# Side-chain replacements in a minibinder for an SgcJ/EcaC family oxidoreductase

The target is an SgcJ/EcaC family oxidoreductase from Gammaproteobacteria, possibly a single domain of it.

Target sequence: MAHSTQVYDAIVAADQAFMAAFHQGNAAAVADLYSRDGQFLQPNGGFVKGRQAIRDTFQAIMDMGAKEIRLAALEVEDYGDTAAEIGTYVLEGDGGQVLDQGKFMVLWHRENGQWRLYRDMINSSMPAH

Starting binder, 63 residues: MNYDFVFWLIERILKVNGYKNPEIAKKAEKLLKEAQEVGEKDEKKFSELMKEVAKLVRELLAQ

Computed backbone of the complex, before any changes:
């Protein structure tokens, strides 16, 4: 069954750790939440592979004024040491100004007792230019 | 290094917020285009351009 309270709570806690690292402006801490071979699958572009590239991407996002990312889990499906999450994100600047918003699908891997982002796909829900 | 989402996000921010200060927005857009043309050919120049773009974007958002 896709609904496991223990795994759901653990993934929500991992989302909260992601939001906290982003709030602190700590791109290295954000990247450390990914698996070593994790990937950020960005909209309208190519793959961002590995923690260093992911750190650089989030540093650039923070540098232009992004202050918060708000994550909300909608679904979590438990596959043992893998979990699939669907949720929404809102990227905000100072004062809650919405810079981008959309939905995501994340495959999580449990590594040494810690859930890490393995494949992180986001899709903006804002209109095309 | 793949910055496609970062470029897209900056372009959207400039389009939505540019009315707040068109001169800043125009300068940021010009520097972003220069950064995209430089790309990986000159990593130091690219980094310098992107830092300036980020500063201008922050200034625009603070208007």
């Amino acid at each position: 069954m896709a609904h496991s309270t223990q795994v759901y709570d653990a993934i929500v806690a991992a989302d909260q750790a992601f939001m906290a690292a982003f709030h602190q402006g700590n791109a290295a801490a954000v990247a450390d939440l990914y698996s070593r071979d994790g990937q950020f699958l960005q909209p309208n572009g190519g793959f961002v592979k590995g923690r260093q590239a992911i750190r650089d991407t989030f540093q650039a996002i923070m540098d232009m004024g992004a202050k918060e990312i708000r994550l909300a889990a909608l679904e979590v499906e438990d596959y043992g040491d893998t979990a699939a999450e669907i949720g929404t994100y809102v990227l905000e600047g100072d004062g809650g100004q919405v810079l981008d918003q959309g939905k995501f699908m994340v495959l999580w891997h449990r590594e040494n007792g810690q859930w890490r982002l393995y494949r992180d796909m986001i899709n903006s829900s804002m209109p095309a230019h | 290094m793949n910055y496609d989402f970062v470029f897209w996000l900056i372009e959207r921010i400039l389009k939505v917020n540019g009315y707040k200060n068109p001169e800043i927005a125009k300068k940021a857009e010009k520097l972003l285009k220069e950064a995209q043309e430089v790309g990986e050919k000159d990593e130091k120049k690219f980094s310098e351009l992107m830092k300036e773009v980020a500063k201008l974007v922050r200034e625009l958002l603070a208007q």

The target's site spans a loop (Gln42 to Val48), a helix (Ala53 to Met64), strands bearing Leu91, Leu99, Asp100 and Ile122, and a tail around Met126. All structures here are models, and every effect on binding is computed, not measured. Each trial alters the template, meaning the best binder so far.

## Trial 1. Ile13Lys

Ile13, in the binder's first helix, rests against target Leu99. With Ile13Lys, the modeled complex seems far more loosely bound. No reliable pose emerges, perhaps because a charged side chain suits this nonpolar patch poorly. The template stands.

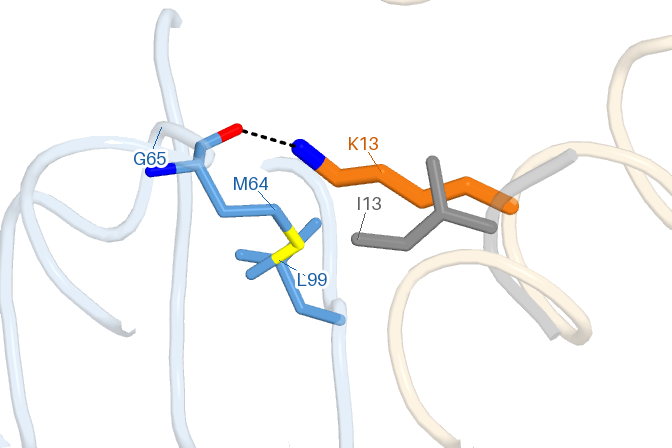
Ile13Lys near target Met64, Gly65 and Leu99, with the old side chain gray, the new one orange and target residues blue. Only one of the repeated predictions is pictured each time, with dashes for its possible hydrogen bonds; the description keeps to bonds found in a majority of the models.

## Trial 2. Val16Gln

Val16, in the first helix, has no consistent target contact. Swap in glutamine and the binder is predicted to hold more strongly. Gln16 just grazes target Met126, too little to explain the gain. This becomes the template.

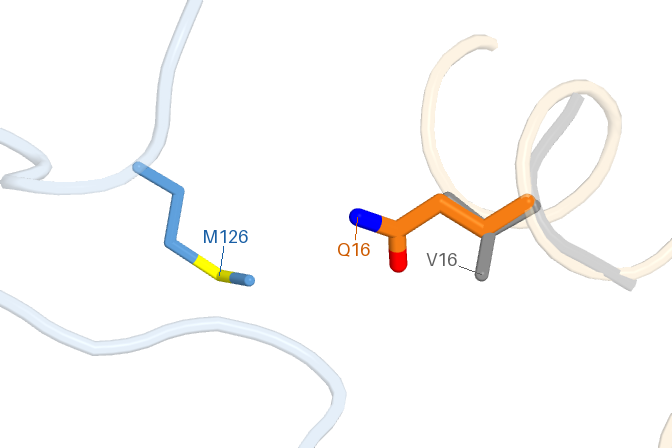
Val16Gln beside target Met126.

## Trial 3. Leu9Ile and Lys20Leu

In the first helix, Leu9 touches target Met64, Leu91 and Asp100, while Lys20 brushes target Gln97. Together, Leu9Ile and Lys20Leu weaken predicted binding. Ile9 loses Leu91 and Leu20 has no lasting contact. Despite gains near the binder's N-terminus, its Trp8, Ile13 and Asn17 lose contacts with the target's strands. Isoleucine's branching may disturb the fit, but neither replacement is isolated, and neither is kept.

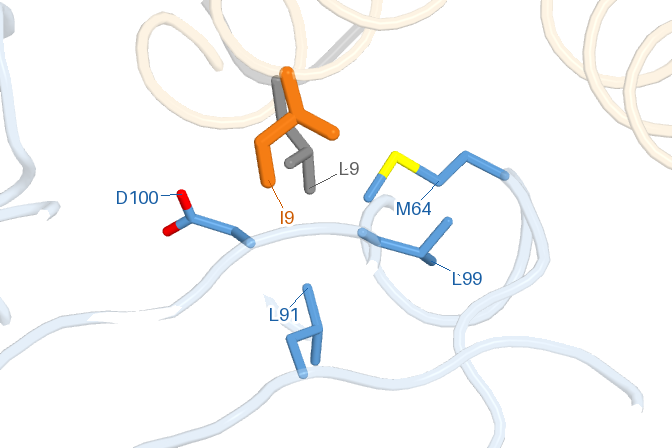
Leu9Ile among target Met64, Leu91, Leu99 and Asp100.

## Trial 4. Arg58Ala

Arg58, in the binder's third helix, hydrogen-bonds to the backbone of target Asp63 and lies along Asp63, Met64 and Gly65. With Arg58Ala, the predicted complex seems looser. Alanine scarcely reaches these residues and loses the hydrogen bond, so arginine's length and polar tip probably help hold the end of the target helix. Arg58 stays.

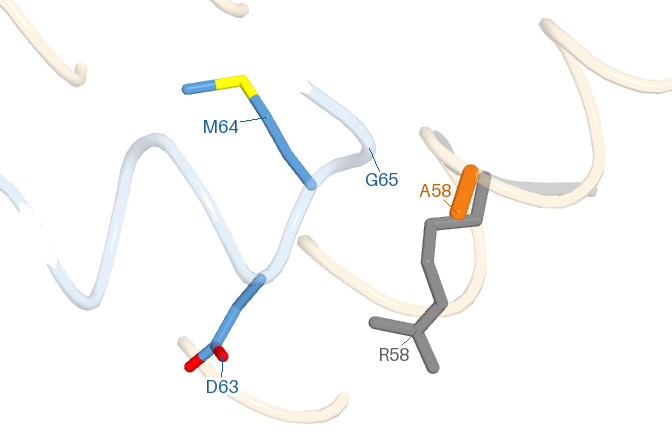
Arg58Ala near target Asp63, Met64 and Gly65.

## Trial 5. Met1Asn

Met1, in the binder's opening loop, has no persistent contact in this template. Swap in asparagine and the model gives a stronger binder. Asn1's backbone hydrogen-bonds to target Gln42, while binder Asn2 trades its backbone bond to Gln42 for one to target Thr57 and meets target Val48. A better-seated loop may explain the gain. Asn1 joins the template.

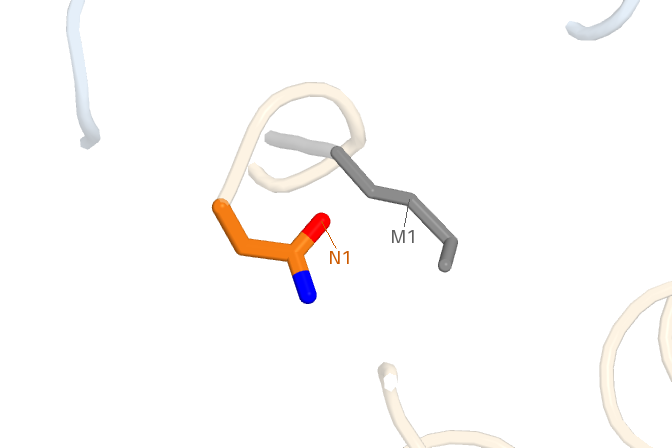
Met1Asn, with the old binder laid onto the new pose.

## Trial 6. Lys15Tyr

Lys15, in the first helix, lies against target His129. Lys15Tyr leaves predicted binding about as it is. Tyrosine keeps that contact, suggesting it does not depend on a positive charge. The template is unchanged.

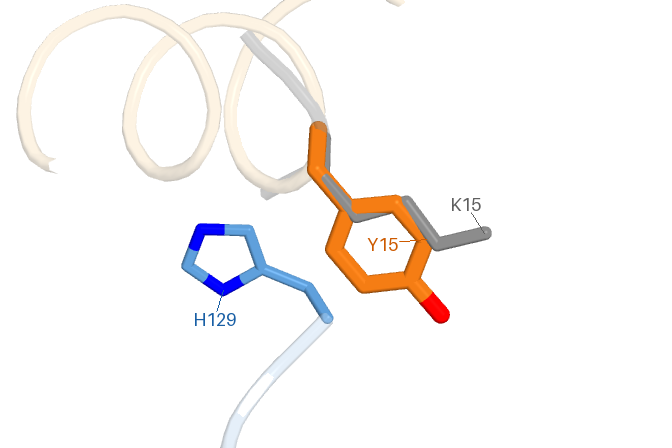
Lys15Tyr beside target His129.

## Trial 7. Tyr3Ala

Tyr3, in the opening loop, covers target Asp56 and Ala60. With Tyr3Ala, the computed complex seems more loosely bound. Ala3 only skims target Gln42, and binder Phe5 loses target Asp100. The ring probably supplies useful coverage of the target helix, and Tyr3 is retained.

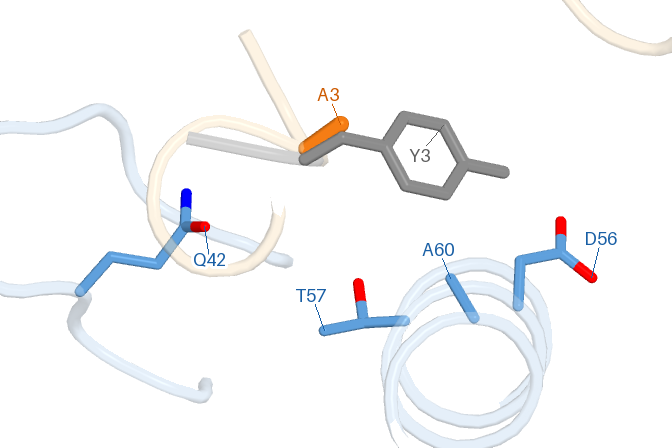
Tyr3Ala near target Gln42, Asp56, Thr57 and Ala60.

## Trial 8. Asn2Phe

Binder Asn2 touches target Val48 and bonds through its backbone to target Thr57. Swap in phenylalanine and the predicted result is a much weaker binder. Phe2 keeps both contacts, adds a backbone bond to target Gln42 and reaches target Ala53, so the contacts do not explain the loss. The ring may be too bulky here. Asn2 stays.

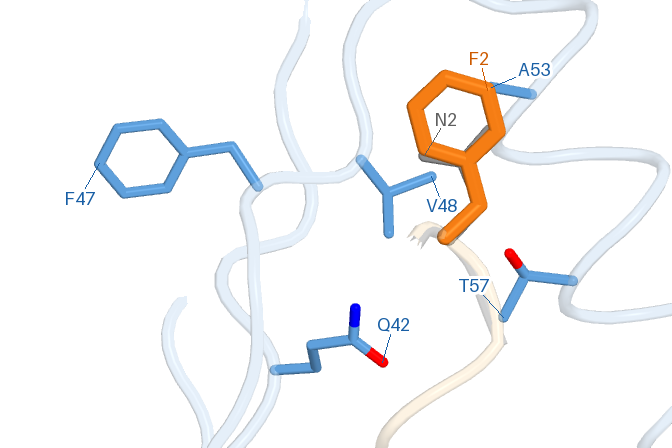
Asn2Phe among target Gln42, Phe47, Val48, Ala53 and Thr57.

## Trial 9. Lys15His

Binder Lys15 still leans on target His129. Lys15His leaves modeled binding essentially unchanged. Histidine holds the same contact as lysine and tyrosine, which suggests a tolerant position at the rim. The template keeps lysine.

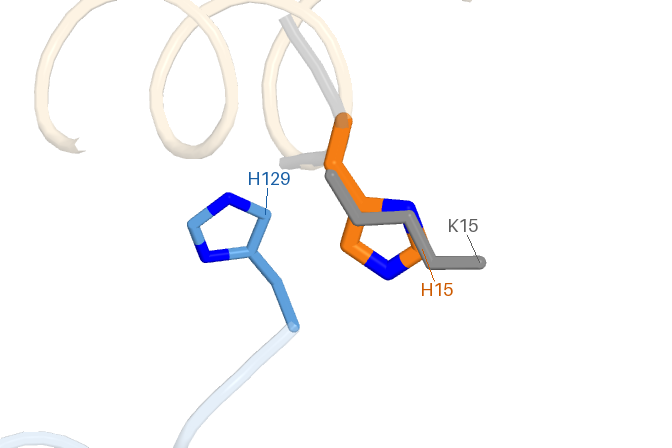
Lys15His beside target His129.

## Trial 10. Glu11Asn and Glu29Ala

Neither Glu11, in the binder's first helix, nor Glu29, in its second, regularly touches the target. With Glu11Asn and Glu29Ala, the modeled complex seems about as tightly bound. The new residues also stay clear of the target, which likely explains the indifference. Neither is kept.

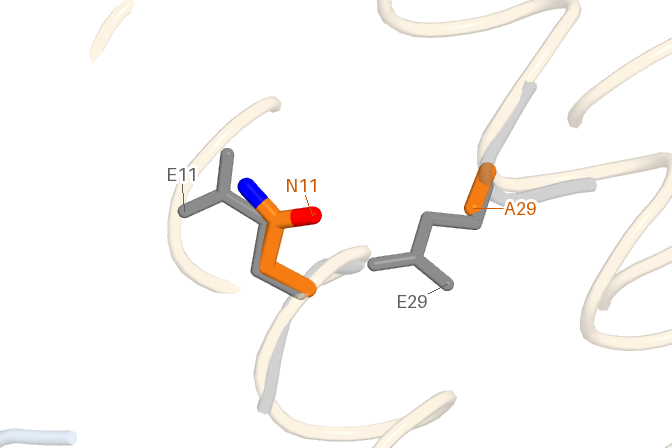
Glu11Asn and Glu29Ala, with no target residue close enough to draw.

## Trial 11. Asp4Gly

Asp4 starts the first helix, touching target Gly45 and hydrogen-bonding to the backbone of target Gly46, while its own backbone bonds to target Gln42. Swap in glycine and the design is expected to bind much like the template. Only the Gln42 bond survives, but new backbone bonds from binder Asn1 to Gly46 and binder Asn2 to Gln42 may compensate. The template stands.

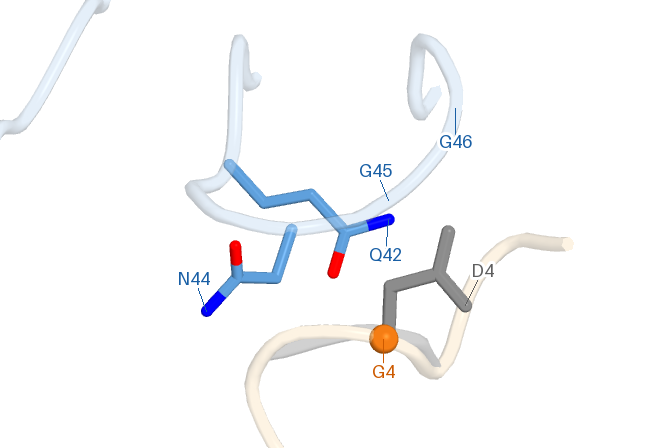
Asp4Gly near target Gln42, Asn44, Gly45 and Gly46.

## Trial 12. Ile13Tyr and Leu61Trp

Binder Ile13 touches target Met64 and Leu99, and Leu61, in the third helix, also meets Leu99. Ile13Tyr and Leu61Trp together sharply weaken predicted binding. Trp61 spreads over target Gly93, Asp94, Gln97 and Leu99, but Tyr13 makes only glancing contact. Binder Asn17 loses its bond to Gln97, and binder Arg58 slips off target Met64 and Gly65. The rings may crowd this patch, though their effects cannot be separated. Both are dropped.

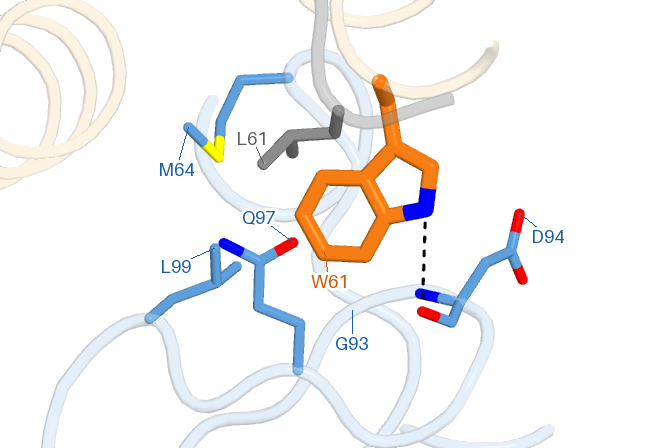
Leu61Trp near target Met64, Gly93, Asp94, Gln97 and Leu99.

## Trial 13. Asp4Gly and Ile10Val

Binder Asp4 engages target Gln42, Gly45 and Gly46, while Ile10, in the first helix, brushes target Met64. With Asp4Gly and Ile10Val, the predicted complex seems more tightly bound. Val10 settles against Met64, the backbone bonds of trial 11 return, and binder Phe5 adds one to target Pro43. Binder Tyr3, Phe5 and Leu9 each shed some packing. Since Asp4Gly alone was neutral, the gain likely comes from valine's smaller shape or from the combination. Both enter the template.

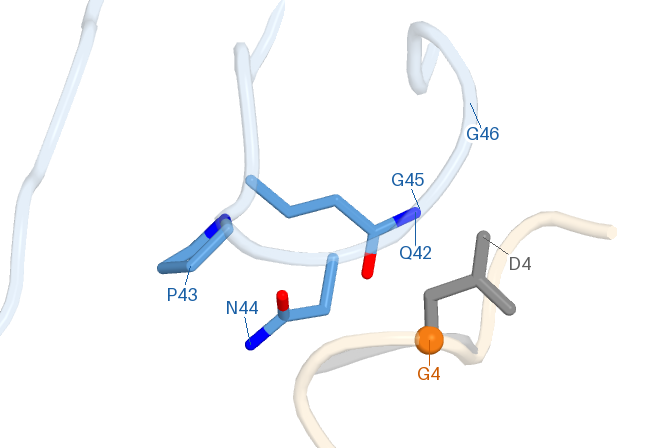
Asp4Gly beside target Gln42, Pro43, Asn44, Gly45 and Gly46.

## Trial 14. Phe5Leu

Phe5, in the first helix, nestles among target Gln42, Pro43, Ile61, Asp100 and Ile122, with backbone bonds to Gln42 and Pro43. Swap in leucine and the model yields a far weaker binder. Leu5 reaches target Phe40 but loses Asp100 and the Pro43 bond, and binder Arg58 loses packing against target Asp63. A broad, flat ring probably fills this pocket better. Phe5 stays.

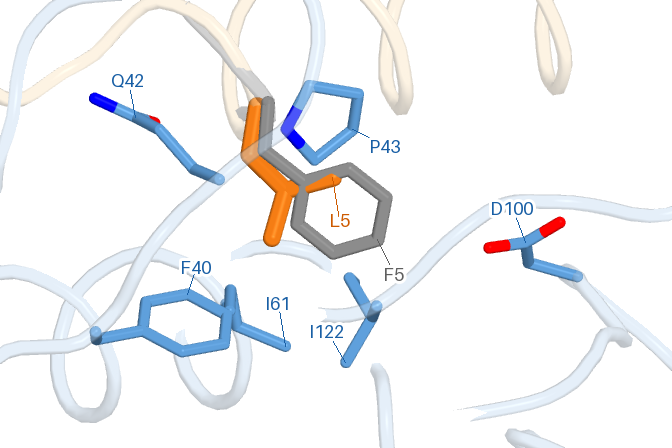
Phe5Leu among target Phe40, Gln42, Pro43, Ile61, Asp100 and Ile122.

## Trial 15. Leu9Ala and Leu61Ala

Binder Leu9 touches target Leu91 and Leu99, and binder Leu61 also touches Leu99. Leu9Ala with Leu61Ala greatly weakens predicted binding. The model finds no dependable pose, plausibly because too much nonpolar surface is removed, though each leucine's share is unknown. Both leucines remain.

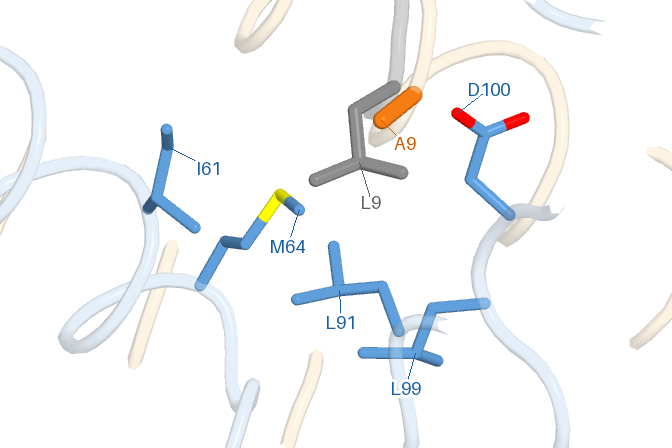
Leu9Ala near target Ile61, Met64, Leu91, Leu99 and Asp100.

## Trial 16. Trp8Asn

Trp8, in the first helix, lies across target Asp100, Ser124 and His129. With Trp8Asn, the computed complex seems about as tight. Asn8 instead hydrogen-bonds to target Asn44, and binder Arg12 forms a salt bridge with Asp100. These polar gains may offset the loss of the ring and of binder Phe5's backbone bond to target Pro43. The template keeps tryptophan.

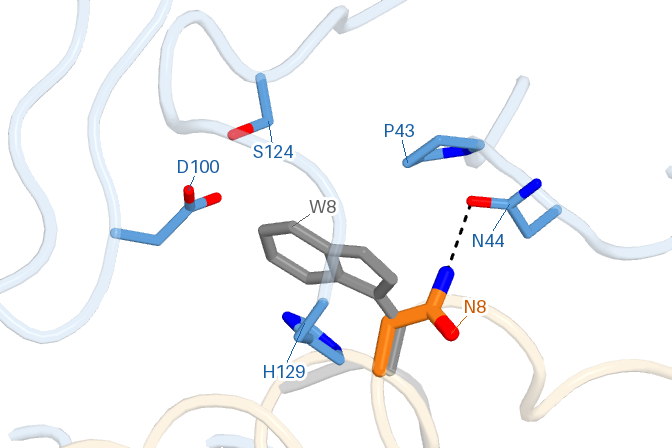
Trp8Asn near target Pro43, Asn44, Asp100, Ser124 and His129.

## Trial 17. Ala54Val

Ala54, in the third helix, sits against target Asp63 and Met64. Swap in valine and the binder is predicted to end up much weaker. Val54 keeps both contacts, but binder Arg58 comes near the like-charged target Lys67, and binder Asn2, Leu9 and Lys15 lose contacts. The added bulk may shift the whole binder. Ala54 stays.

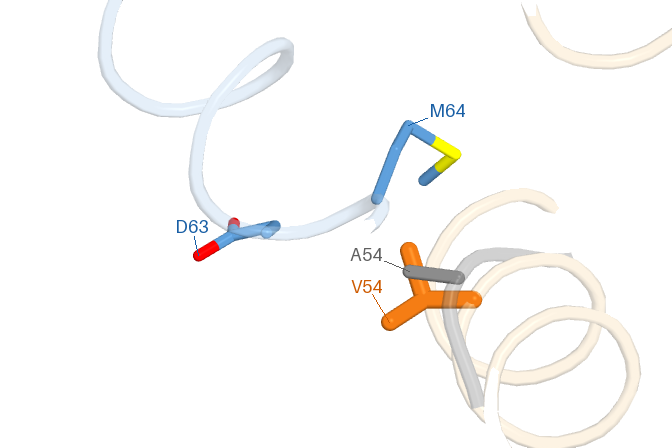
Ala54Val beside target Asp63 and Met64.

## The resulting design

The best design is the template from trial 13, carrying Met1Asn, Asp4Gly, Ile10Val and Val16Gln. Its interface is confidently modeled, and it is predicted to bind far better than the start.

Final binder: NNYGFVFWLVERILKQNGYKNPEIAKKAEKLLKEAQEVGEKDEKKFSELMKEVAKLVRELLAQ

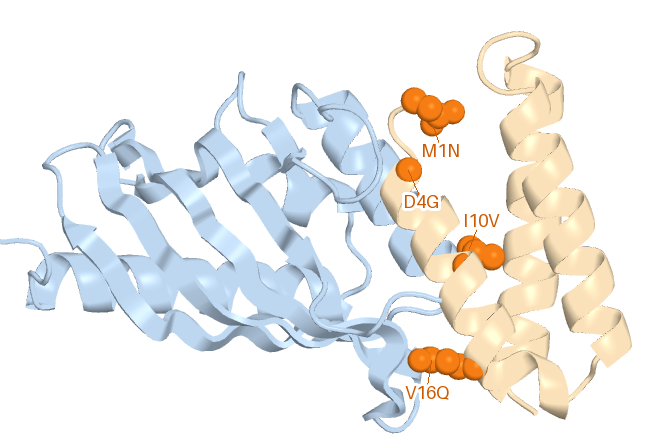
The whole final complex, with the target pale blue, the binder pale orange and side chains that differ from the start as orange spheres.

## What the target wants

The predictions favor a nonpolar center: binder Phe5 in the pocket by target Pro43, Ile61 and Ile122, and aliphatic side chains at binder positions 9, 13 and 61 around target Leu99, although 9 and 61 were changed only in pairs. Along the target helix, they favor the binder's Tyr3 ring, a compact Val10 (tested only alongside Gly4), a small Ala54 and a long, hydrogen-bonding Arg58. Binder Asn1, Asn2 and Gly4 meet target Gln42 through backbone hydrogen bonds.

At the edges, the models prefer glutamine to valine at binder position 16 and tolerate the replacements tried at 8, 11, 15 and 29. They disfavor lysine at 13, added bulk at 2 or 54, paired rings at 13 and 61, and trimming the side chains at 3, 5 or 58, or at 9 and 61 together.